Mutating an antibody Fv against a Nitrosomonas phage tail assembly chaperone

The target was a phage tail assembly chaperone from Nitrosomonas, possibly a single domain of it. The binder was an antibody Fv, numbered sequentially along each chain. Every binding verdict came from computation on a predicted interface, and neither structures nor outcomes were measured.

Target sequence: MFKIEQQKTVIWPVPVSIPRDGGRITRSTFDAEFELLPQNEFTAIYQQDGGNDEDLLRRVLVGWQGVADPDGDPFDYSEERRELLIGIPYVRTALVSAYLDCSFGKAAARKN

Starting heavy and light sequences: VH: QVQLQQWGAGLLKPSETLSLTCGVYGEFNGDYLWSWVRQPPGKRLEWIGEIDYDGSTNYHPSLKSRVTISLDMSKNQFSLNLTSVTAADTAVYFCARDAVTPWEKDIPWGQGTLVTVSS VL: DIQMTQSPSFVSASVGDRVTITCRASQGIEVLLAWYQQKPGKAPKLVIYAAVLRGSGVPSRFSGSGSGTEFTLTISSLQPEDFATYYCQHQGSPWSFGQGTKLEIK

Folding the sequences together gives this model.
């Protein structure tokens, strides 16, 4: 019996560049779980009125591991906590960049 | 923020070797590809080639026999050599940085160097 | 080698106009398409990447659309500073640029 699979999710590293006083950058990495979209669904998010990075991430970010709150306690994924993370500009930028790398493979396309 | 500054001789005679250097002020690591692009007067941008942090190169097939791109990691620089130049090589030459992981919101470019090959 | 073809080659428009520029790739390139703005004597500046994402500091009047082989750059309300030549670029290896579209004000 042939069975059409649902969209698969992948676990993918998210390198984050954290801005610090004096223009210094601290780098840290966590793992995100992404649901991969077909290219036309990806572009449609940005082509609708008001479409933005948060809309993408609300659609594709479905989990994570290795995130802690300021006290060092696990900051487990929930949709409420997703809103908090994607509201942080440097986290949002890192998540979008990681999703694009995972989904469309720019580095692989450049080296081949 | 990263800045790219480029230098080298801008006036050549036919058969000479074009040599340009691009200095990188800021992040210089394995996350990036380092590219040279040229633009003949009034014409489109033409990609010349690129070099990875590990020294791997990829060149435009039409230039491959004459072009060498090199890294100098101790000076945060990369360079372009193009041998046996002719008047057809007259162009503004630019260096640029692209991300290996794809998706930075800016691609830094050097200021451009006009290279003229006289007759 | 992937070839990029732009149309039109030249646009004459007034401040406030909507301007649309089209780019066609000779093969499917998914969303690996950038748009650049270049003013005389200057390096190109990234306007759009990944077909639809705005570059750093790019005003919201700039938008990109398309995927696969057909792509469009739109300026929804042209401003005086938007005079430039616009190039599409395949972001894969090798980089490949369109022939350019020169945008002039009436």
């Amino acid at each position: 019996m042939f069975k059409i699979e649902q969209q698969k999710t992948v676990i993918w590293p998210v390198p984050v560049s954290i801005p610090r006083d004096g223009g210094r950058i601290t780098r840290s990495t966590f793992d995100a779980e992404f649901e991969l979209l077909p290219q036309n669904e990806f572009t449609a998010i940005y082509q609708q009125d008001g479409g933005n990075d948060e809309d993408l991430l609300r659609r594709v970010l479905v989990g994570w591991q290795g995130v802690a709150d300021p006290d060092g306690d696990p900051f487990d994924y929930s949709e409420e906590r997703r809103e908090l993370l994607i509201g942080i500009p440097y986290v949002r930028t890192a998540l979008v960049s990681a999703y694009l790398d995972c989904s469309f493979g720019k580095a692989a396309a450049r080296k081949n | 923020q990263v800045q790219l500054q480029q230098w080298g001789a801008g006036l050549l005679k036919p058969s000479e070797t074009l040599s340009l250097t691009c200095g990188v002020y800021g992040e210089f690591n394995g996350d990036y590809l380092w590219s040279w692009v040229r633009q003949p007067p009034g014409k489109r941008l033409e990609w010349i080639g690129e070099i990875d942090y590990d020294g791997s190169t990829n060149y435009h097939p039409s230039l491959k026999s004459r072009v060498t791109i090199s890294l100098d990691m101790s000076k945060n620089q990369f360079s372009l050599n193009l041998t046996s130049v002719t008047a057809a090589d007259t162009a503004v030459y630019f260096c640029a940085r692209d991300a290996v992981t794809p998706w930075e919101k800016d691609i830094p470019w050097g200021q451009g160097t006009l290279v003229t090959v006289s007759s | 080698d992937i070839q990029m073809t732009q149309s039109p080659s030249f646009v004459s428009a007034s401040v406030g106009d909507r301007v649309t520029i089209t780019c066609r790739a000779s093969q499917g390139i998914e969303v690996l398409l950038a748009w650049y703005q270049q003013k005389p004597g200057k390096a190109p500046k990234l306007v759009i990447y990944a077909a639809v994402l705005r570059g750093s500091g790019v005003p919201s009047r700039f938008s990109g659309s398309g995927s696969g082989t057909e792509f469009t750059l739109t300026i929804s309300s042209l401003q005086p500073e938007d005079f430039a030549t616009y190039y599409c670029q395949h972001q894969g290896s090798p980089w490949s640029f369109g022939q350019g579209t020169k945008l002039e004000i009436k």

The site combined a helical surface with a basic stretch near the target's C terminus. Initially, the light chain lay against target Q39, F42, T43, Y46 and Q47, while heavy W103 covered target L100, D101 and F104. Both chains surrounded target R110, and the heavy chain also formed salt bridges to target R27, D53 and K111. Each mutant was built on the current lead and compared with it, and was carried forward only if it ranked higher.

1. Light A50V enlarged a CDR-L2 alanine that grazed target F42. The mutant ranked lower. Valine packed against F42, but light V31 lost its own contact with that ring and heavy T101 left target D101. The branched side chain probably gained its place by displacing its neighbours.

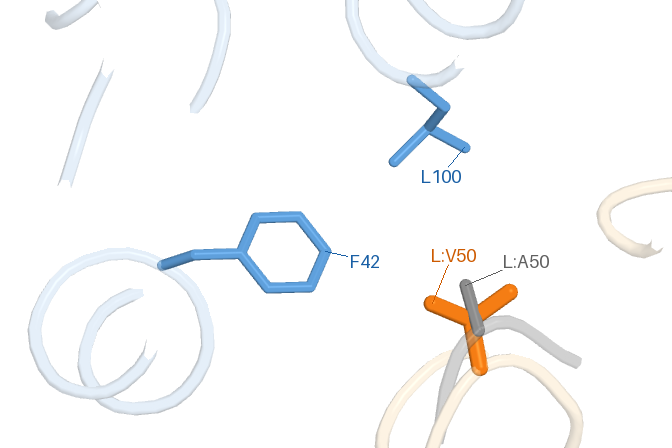
Light A50V near target F42 and L100, with the old side chain gray, the new one orange and target residues blue. Here and below, any dashes link polar atoms that lie close in one sampled model; the text goes by what most predictions agree on, which may be fewer bonds.

2. Heavy D98E lengthened a CDR-H3 aspartate that lay against target R110 and formed a salt bridge with it. The modelled interaction was essentially unchanged. Glutamate found no lasting target contact despite keeping the charge, which suggested that the original bridge contributed little overall.

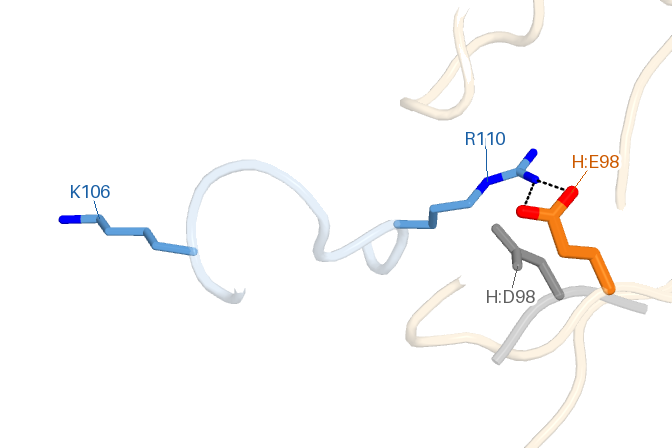
Heavy D98E with target K106 and R110.

3. Heavy P102D replaced a CDR-H3 proline that had no consistent contact with the target. The mutation was predicted to be tolerated. Aspartate sat near the like charge of target D101, and heavy T101 stopped packing on that residue. Any benefit from a looser backbone may have been cancelled by repulsion.

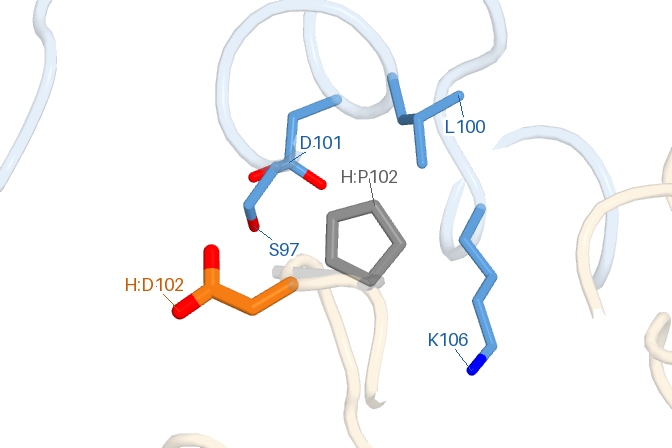
Heavy P102D with target S97, L100, D101 and K106.

4. Heavy L33D and light L53G together replaced a CDR-H1 leucine resting on target R110 and a CDR-L2 leucine resting on target Y46. The pair was predicted to impair binding. The aspartate bridged to R110 and light Y49 gained a hydrogen bond to target D53, but glycine scarcely reached Y46. Heavy E50 and D52 lost their salt bridges, and light W95 came off R110. The new polar contacts apparently did not repay these losses, though neither mutation could be blamed individually.

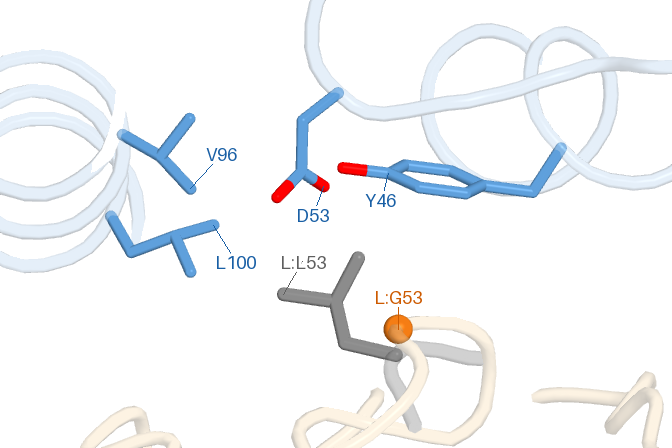
Light L53G with target Y46, D53, V96 and L100.

5. Heavy A99T added a hydroxyl and some bulk to a CDR-H3 position with no stable target contact. The ranking hardly moved. Threonine only brushed target R110, and the bridge from heavy D52 to target K111 disappeared, apparently at little cost.

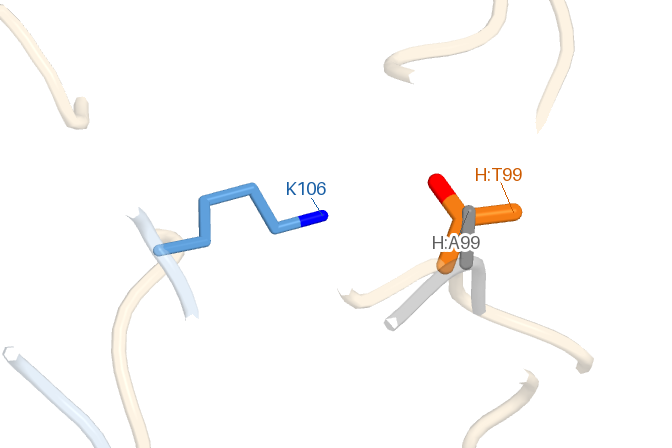
Heavy A99T beside target K106.

6. Light Q91M changed a CDR-L3 glutamine whose backbone hydrogen-bonded to target R110. Predicted binding stayed about level. Methionine made no persistent contact and light W95 lost its packing on R110, while the backbone of heavy W103 gained a hydrogen bond to target S97. These shifts may have offset each other, and the starting design remained the current lead.

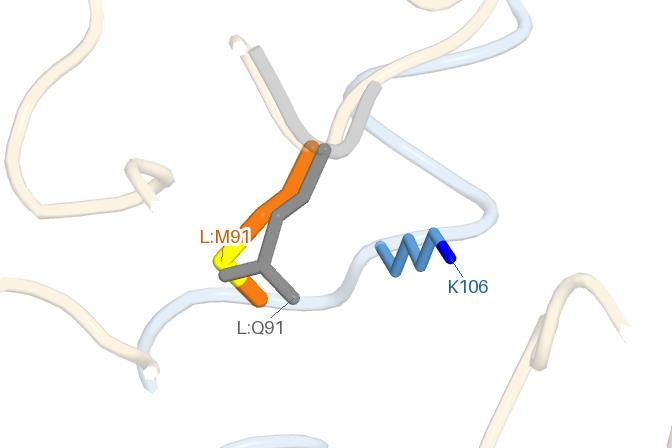
Light Q91M beside target K106.

7. Heavy E50Y and heavy D98T removed acids from CDR-H2 and CDR-H3, each of which formed a salt bridge with target R110. The combination was predicted to improve binding and became the current lead. Tyrosine packed along target R110 and K111 and hydrogen-bonded to the R110 backbone. Threonine made only glancing contact with R110, to which the backbone of heavy A99 now bonded. An aromatic ring can lie along the hydrocarbon parts of arginine and lysine, which may have suited this stretch better than clustered acids, but the gain belonged to the pair.

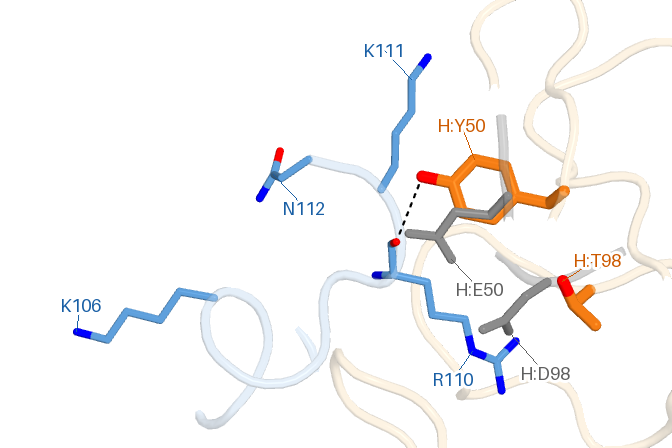
Heavy E50Y and D98T with target K106, R110, K111 and N112.

8. Light L32F put a ring in place of a CDR-L1 leucine that packed against target A108. The modelled interaction got weaker. Phenylalanine reached target F104 as well as A108, and heavy D31 gained a salt bridge to target R27. These added contacts did not explain the decline, although the rigid ring may have fitted less comfortably than leucine.

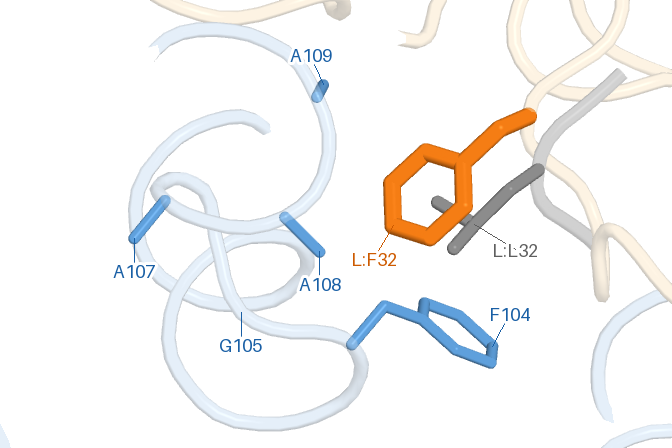
Light L32F with target F104, G105, A107, A108 and A109.

9. Heavy E27Y altered a CDR-H1 glutamate that by now only skimmed target R27. The mutant ranked alongside the current lead. Tyrosine settled against target G23, and heavy D31 again paired with R27. This edge of the interface seemed indifferent to the exchange of an acid for a ring.

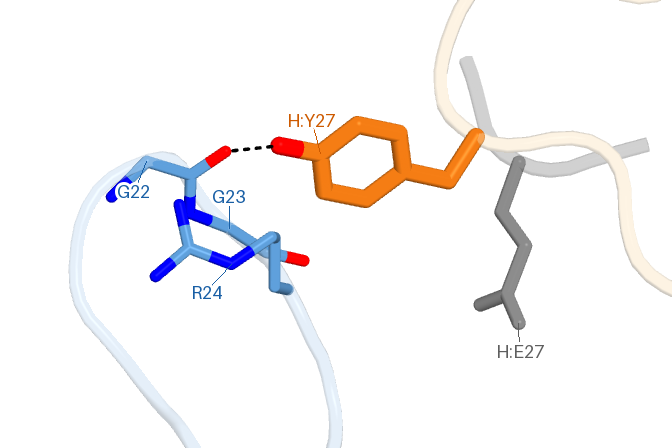
Heavy E27Y with target G22, G23 and R24, the old binder laid onto the new pose.

10. Heavy P102G removed the CDR-H3 proline, which in the current lead packed on target A108. The mutation was predicted to be advantageous and was kept. The pose shifted, leaving glycine in faint contact with target A107 and A108, while heavy T101 formed backbone-to-backbone hydrogen bonds with both. Heavy D31 bridged to target R27. Meanwhile heavy L33 left target R110, heavy Y50 lost its bond to the R110 backbone, and heavy D52 parted from target K111. Glycine probably let the loop bend into backbone pairing, without the charge that aspartate had brought.

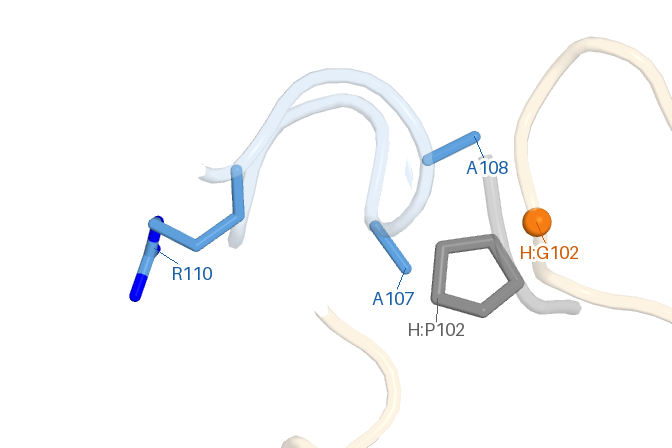
Heavy P102G with target A107, A108 and R110.

11. Heavy K105N exchanged a CDR-H3 lysine, salt-bridged to target D53, for a shorter neutral residue. This mutant ranked higher and took over as the current lead. Asparagine gave up the bridge and merely grazed target T93, so the contacts offered no clear explanation. Possibly the cost of immobilising and partly desolvating the lysine had exceeded what the bridge returned.

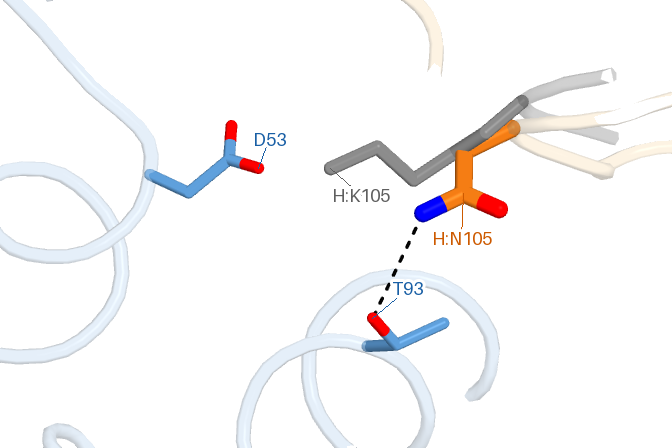
Heavy K105N with target D53 and T93.

12. Light L53M substituted the CDR-L2 leucine that now packed against target F42 and Y46. The change was predicted to be damaging. Methionine kept both contacts and extended to target V96 and L100, so lost packing was not the evident cause. Leucine's compact, less flexible shape may have matched the aromatic patch better.

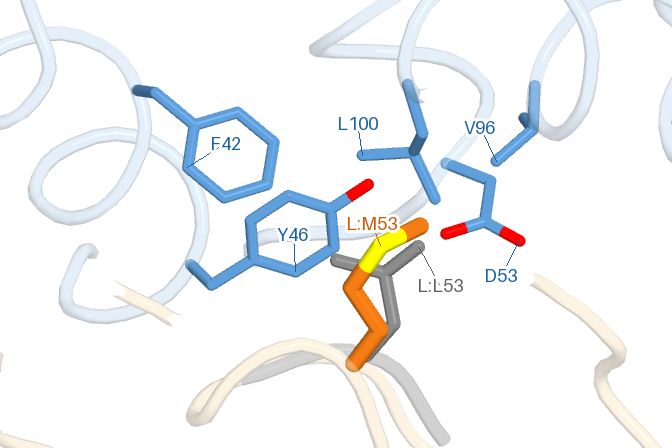
Light L53M with target F42, Y46, D53, V96 and L100.

13. Heavy E27T shortened the CDR-H1 glutamate, which in this pose hydrogen-bonded to target S17 and lay on target I25. No appreciable change in binding was predicted. Threonine retained only a slight touch on I25. As with tyrosine, the result suggested that this position bore little of the load.

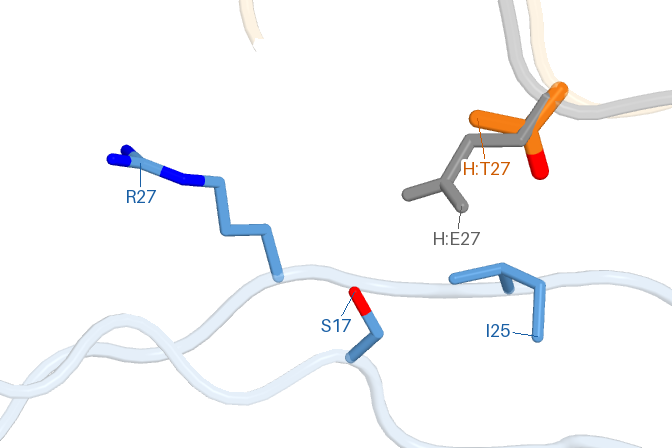
Heavy E27T with target S17, I25 and R27.

14. Heavy Y50E and light Q91M restored the original CDR-H2 glutamate and revisited the CDR-L3 methionine. The outgoing tyrosine just brushed target A108, and the glutamine brushed A107 and A108. The mutant ranked far lower. Glutamate had no regular target contact, while methionine touched much as glutamine had. Heavy T101 lost its packing on target K106 and its backbone bond to A108, and light I2 lost its bond to target N112. Since Q91M had been neutral alone, suspicion fell on the tyrosine's removal, but that earlier comparison involved a different pose.

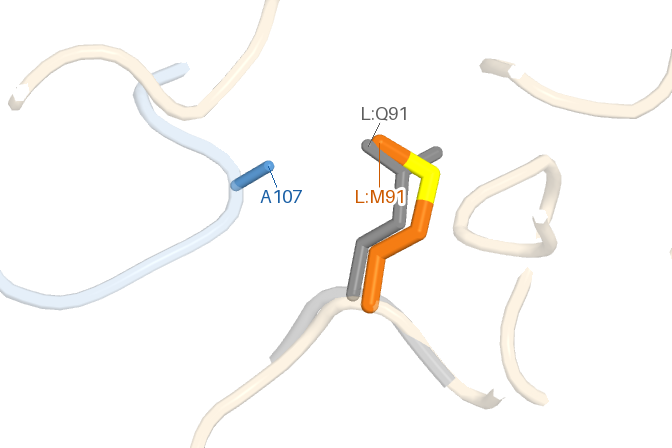
Light Q91M beside target A107.

15. Heavy Y32M and light L32S replaced a CDR-H1 tyrosine at the fringe of target S17 and the CDR-L1 leucine now packed against target A107 and R110. Together they made the modelled interaction much weaker. Methionine had no dependable contact, serine scarcely met A107, and light Y49 came away from target L100. Losing the leucine's nonpolar surface was a plausible cause, though the heavy mutation could also have contributed.

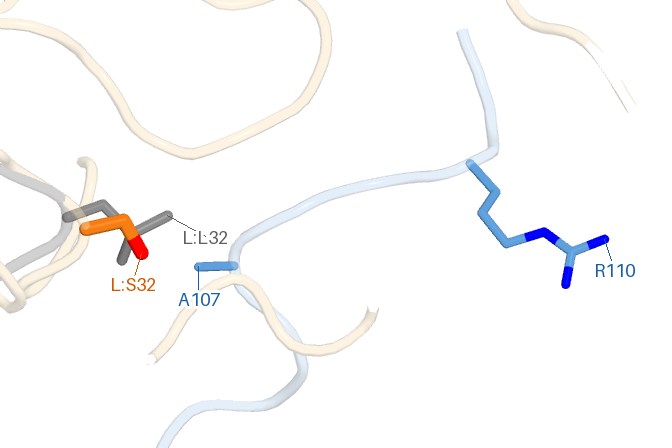
Light L32S with target A107 and R110.

16. Light P94F swapped out a CDR-L3 proline that packed on target N112 and hydrogen-bonded to it through the backbone. Binding was predicted to be severely impaired. Phenylalanine preserved both contacts, and light S93 gained hydrogen bonds to target R110 and N112. However, light I2 lost N112, and heavy T101 lost both its packing on target D101 and its backbone bond to target A108. Proline probably held CDR-L3 in a shape that positioned the target's tail for both chains.

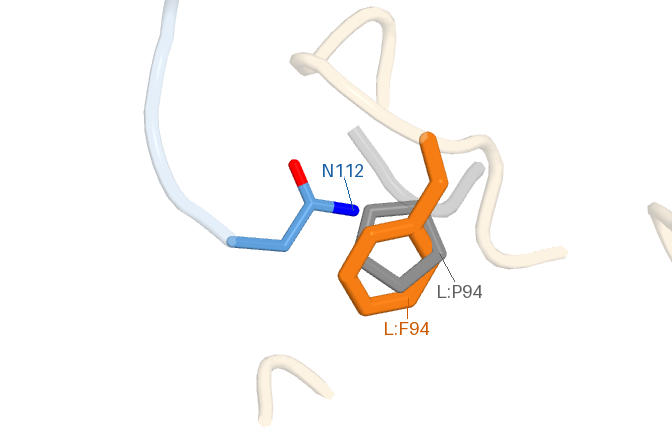
Light P94F beside target N112.

17. Light L32N placed a polar residue of similar size where leucine lay against target A107 and R110. The mutation was predicted to be highly damaging. Asparagine held no contact with the target, and heavy T101 again lost its backbone bond to target A108. Taken with the phenylalanine and serine mutants, this pointed to a need for a nonpolar side chain of about leucine's shape.

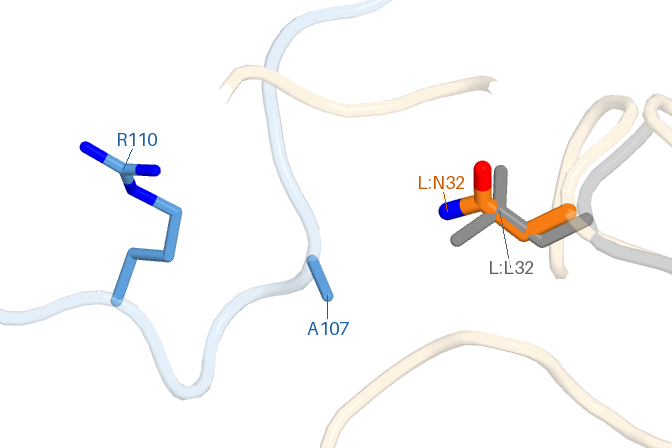
Light L32N with target A107 and R110.

18. Heavy Y50F removed only the hydroxyl from the CDR-H2 tyrosine, which sat in marginal contact with target A108. The mutant ranked below the current lead. Phenylalanine made no sustained target contact, and light I2, P94 and S96 all lost hydrogen bonds to target N112. The hydroxyl may have helped organise the surroundings of the tail indirectly, consistent with the drop when Y50E accompanied Q91M.

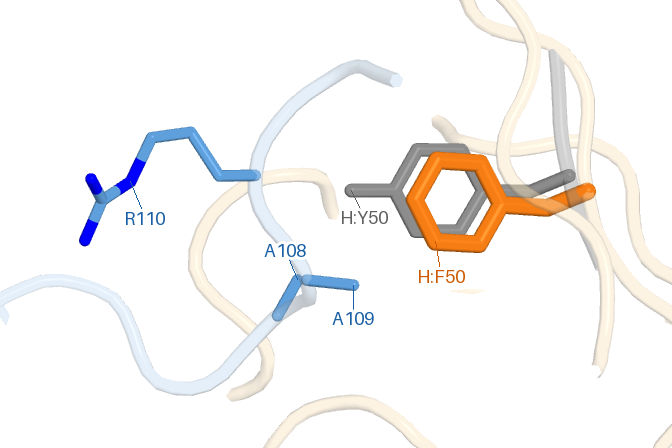
Heavy Y50F with target A108, A109 and R110.

The best design overall was mutant 11, carrying heavy E50Y, D98T, P102G and K105N with an unchanged light chain. It ranked far above the starting design, and its interface was predicted with confidence.

Final heavy and light sequences: VH: QVQLQQWGAGLLKPSETLSLTCGVYGEFNGDYLWSWVRQPPGKRLEWIGYIDYDGSTNYHPSLKSRVTISLDMSKNQFSLNLTSVTAADTAVYFCARTAVTGWENDIPWGQGTLVTVSS VL: DIQMTQSPSFVSASVGDRVTITCRASQGIEVLLAWYQQKPGKAPKLVIYAAVLRGSGVPSRFSGSGSGTEFTLTISSLQPEDFATYYCQHQGSPWSFGQGTKLEIK

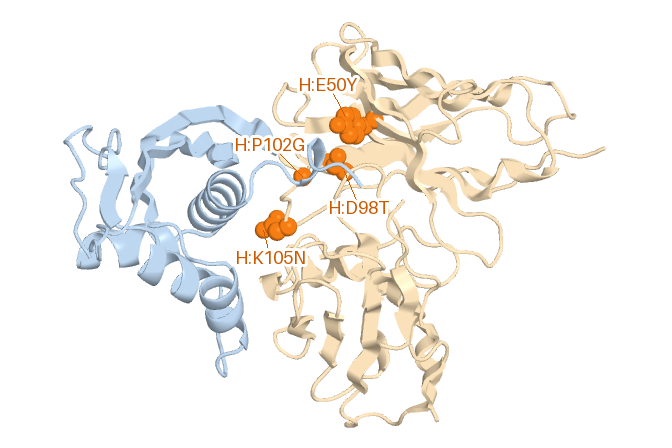
The final complex, with the target pale blue, the binder pale orange and side chains differing from the start as orange spheres.

On the target's helical surface, the predictions favored compact nonpolar side chains: light V31, V52 and L53 around target F42 and Y46, and a small light A50 beside light Y49 on target L100. Heavy W103 supplied a broad ring against target L100, D101 and A107, although it was never varied. Extra bulk at light 32, 50 or 53 added contacts yet lowered the ranking.

Along target A107 to N112, the predictions favored backbone hydrogen bonding, from heavy T101 to A107 and A108 and from light S93 and P94 further along the tail. The preferred support was a flexible glycine at heavy 102, a rigid proline at light 94, leucine at light 32 and a tyrosine with its hydroxyl at heavy 50. Polar residues at light 32 and replacements for light P94 or heavy Y50 were the clearest things to avoid.

Charge pairing was a poor guide. Light E30 and heavy D31 bridged to target R110 and R27 in the final model, but the predictions favored neutral residues at heavy 50 and 98, taken together, and asparagine over lysine at heavy 105. Heavy 27 tolerated both replacements tried, with no predicted gain.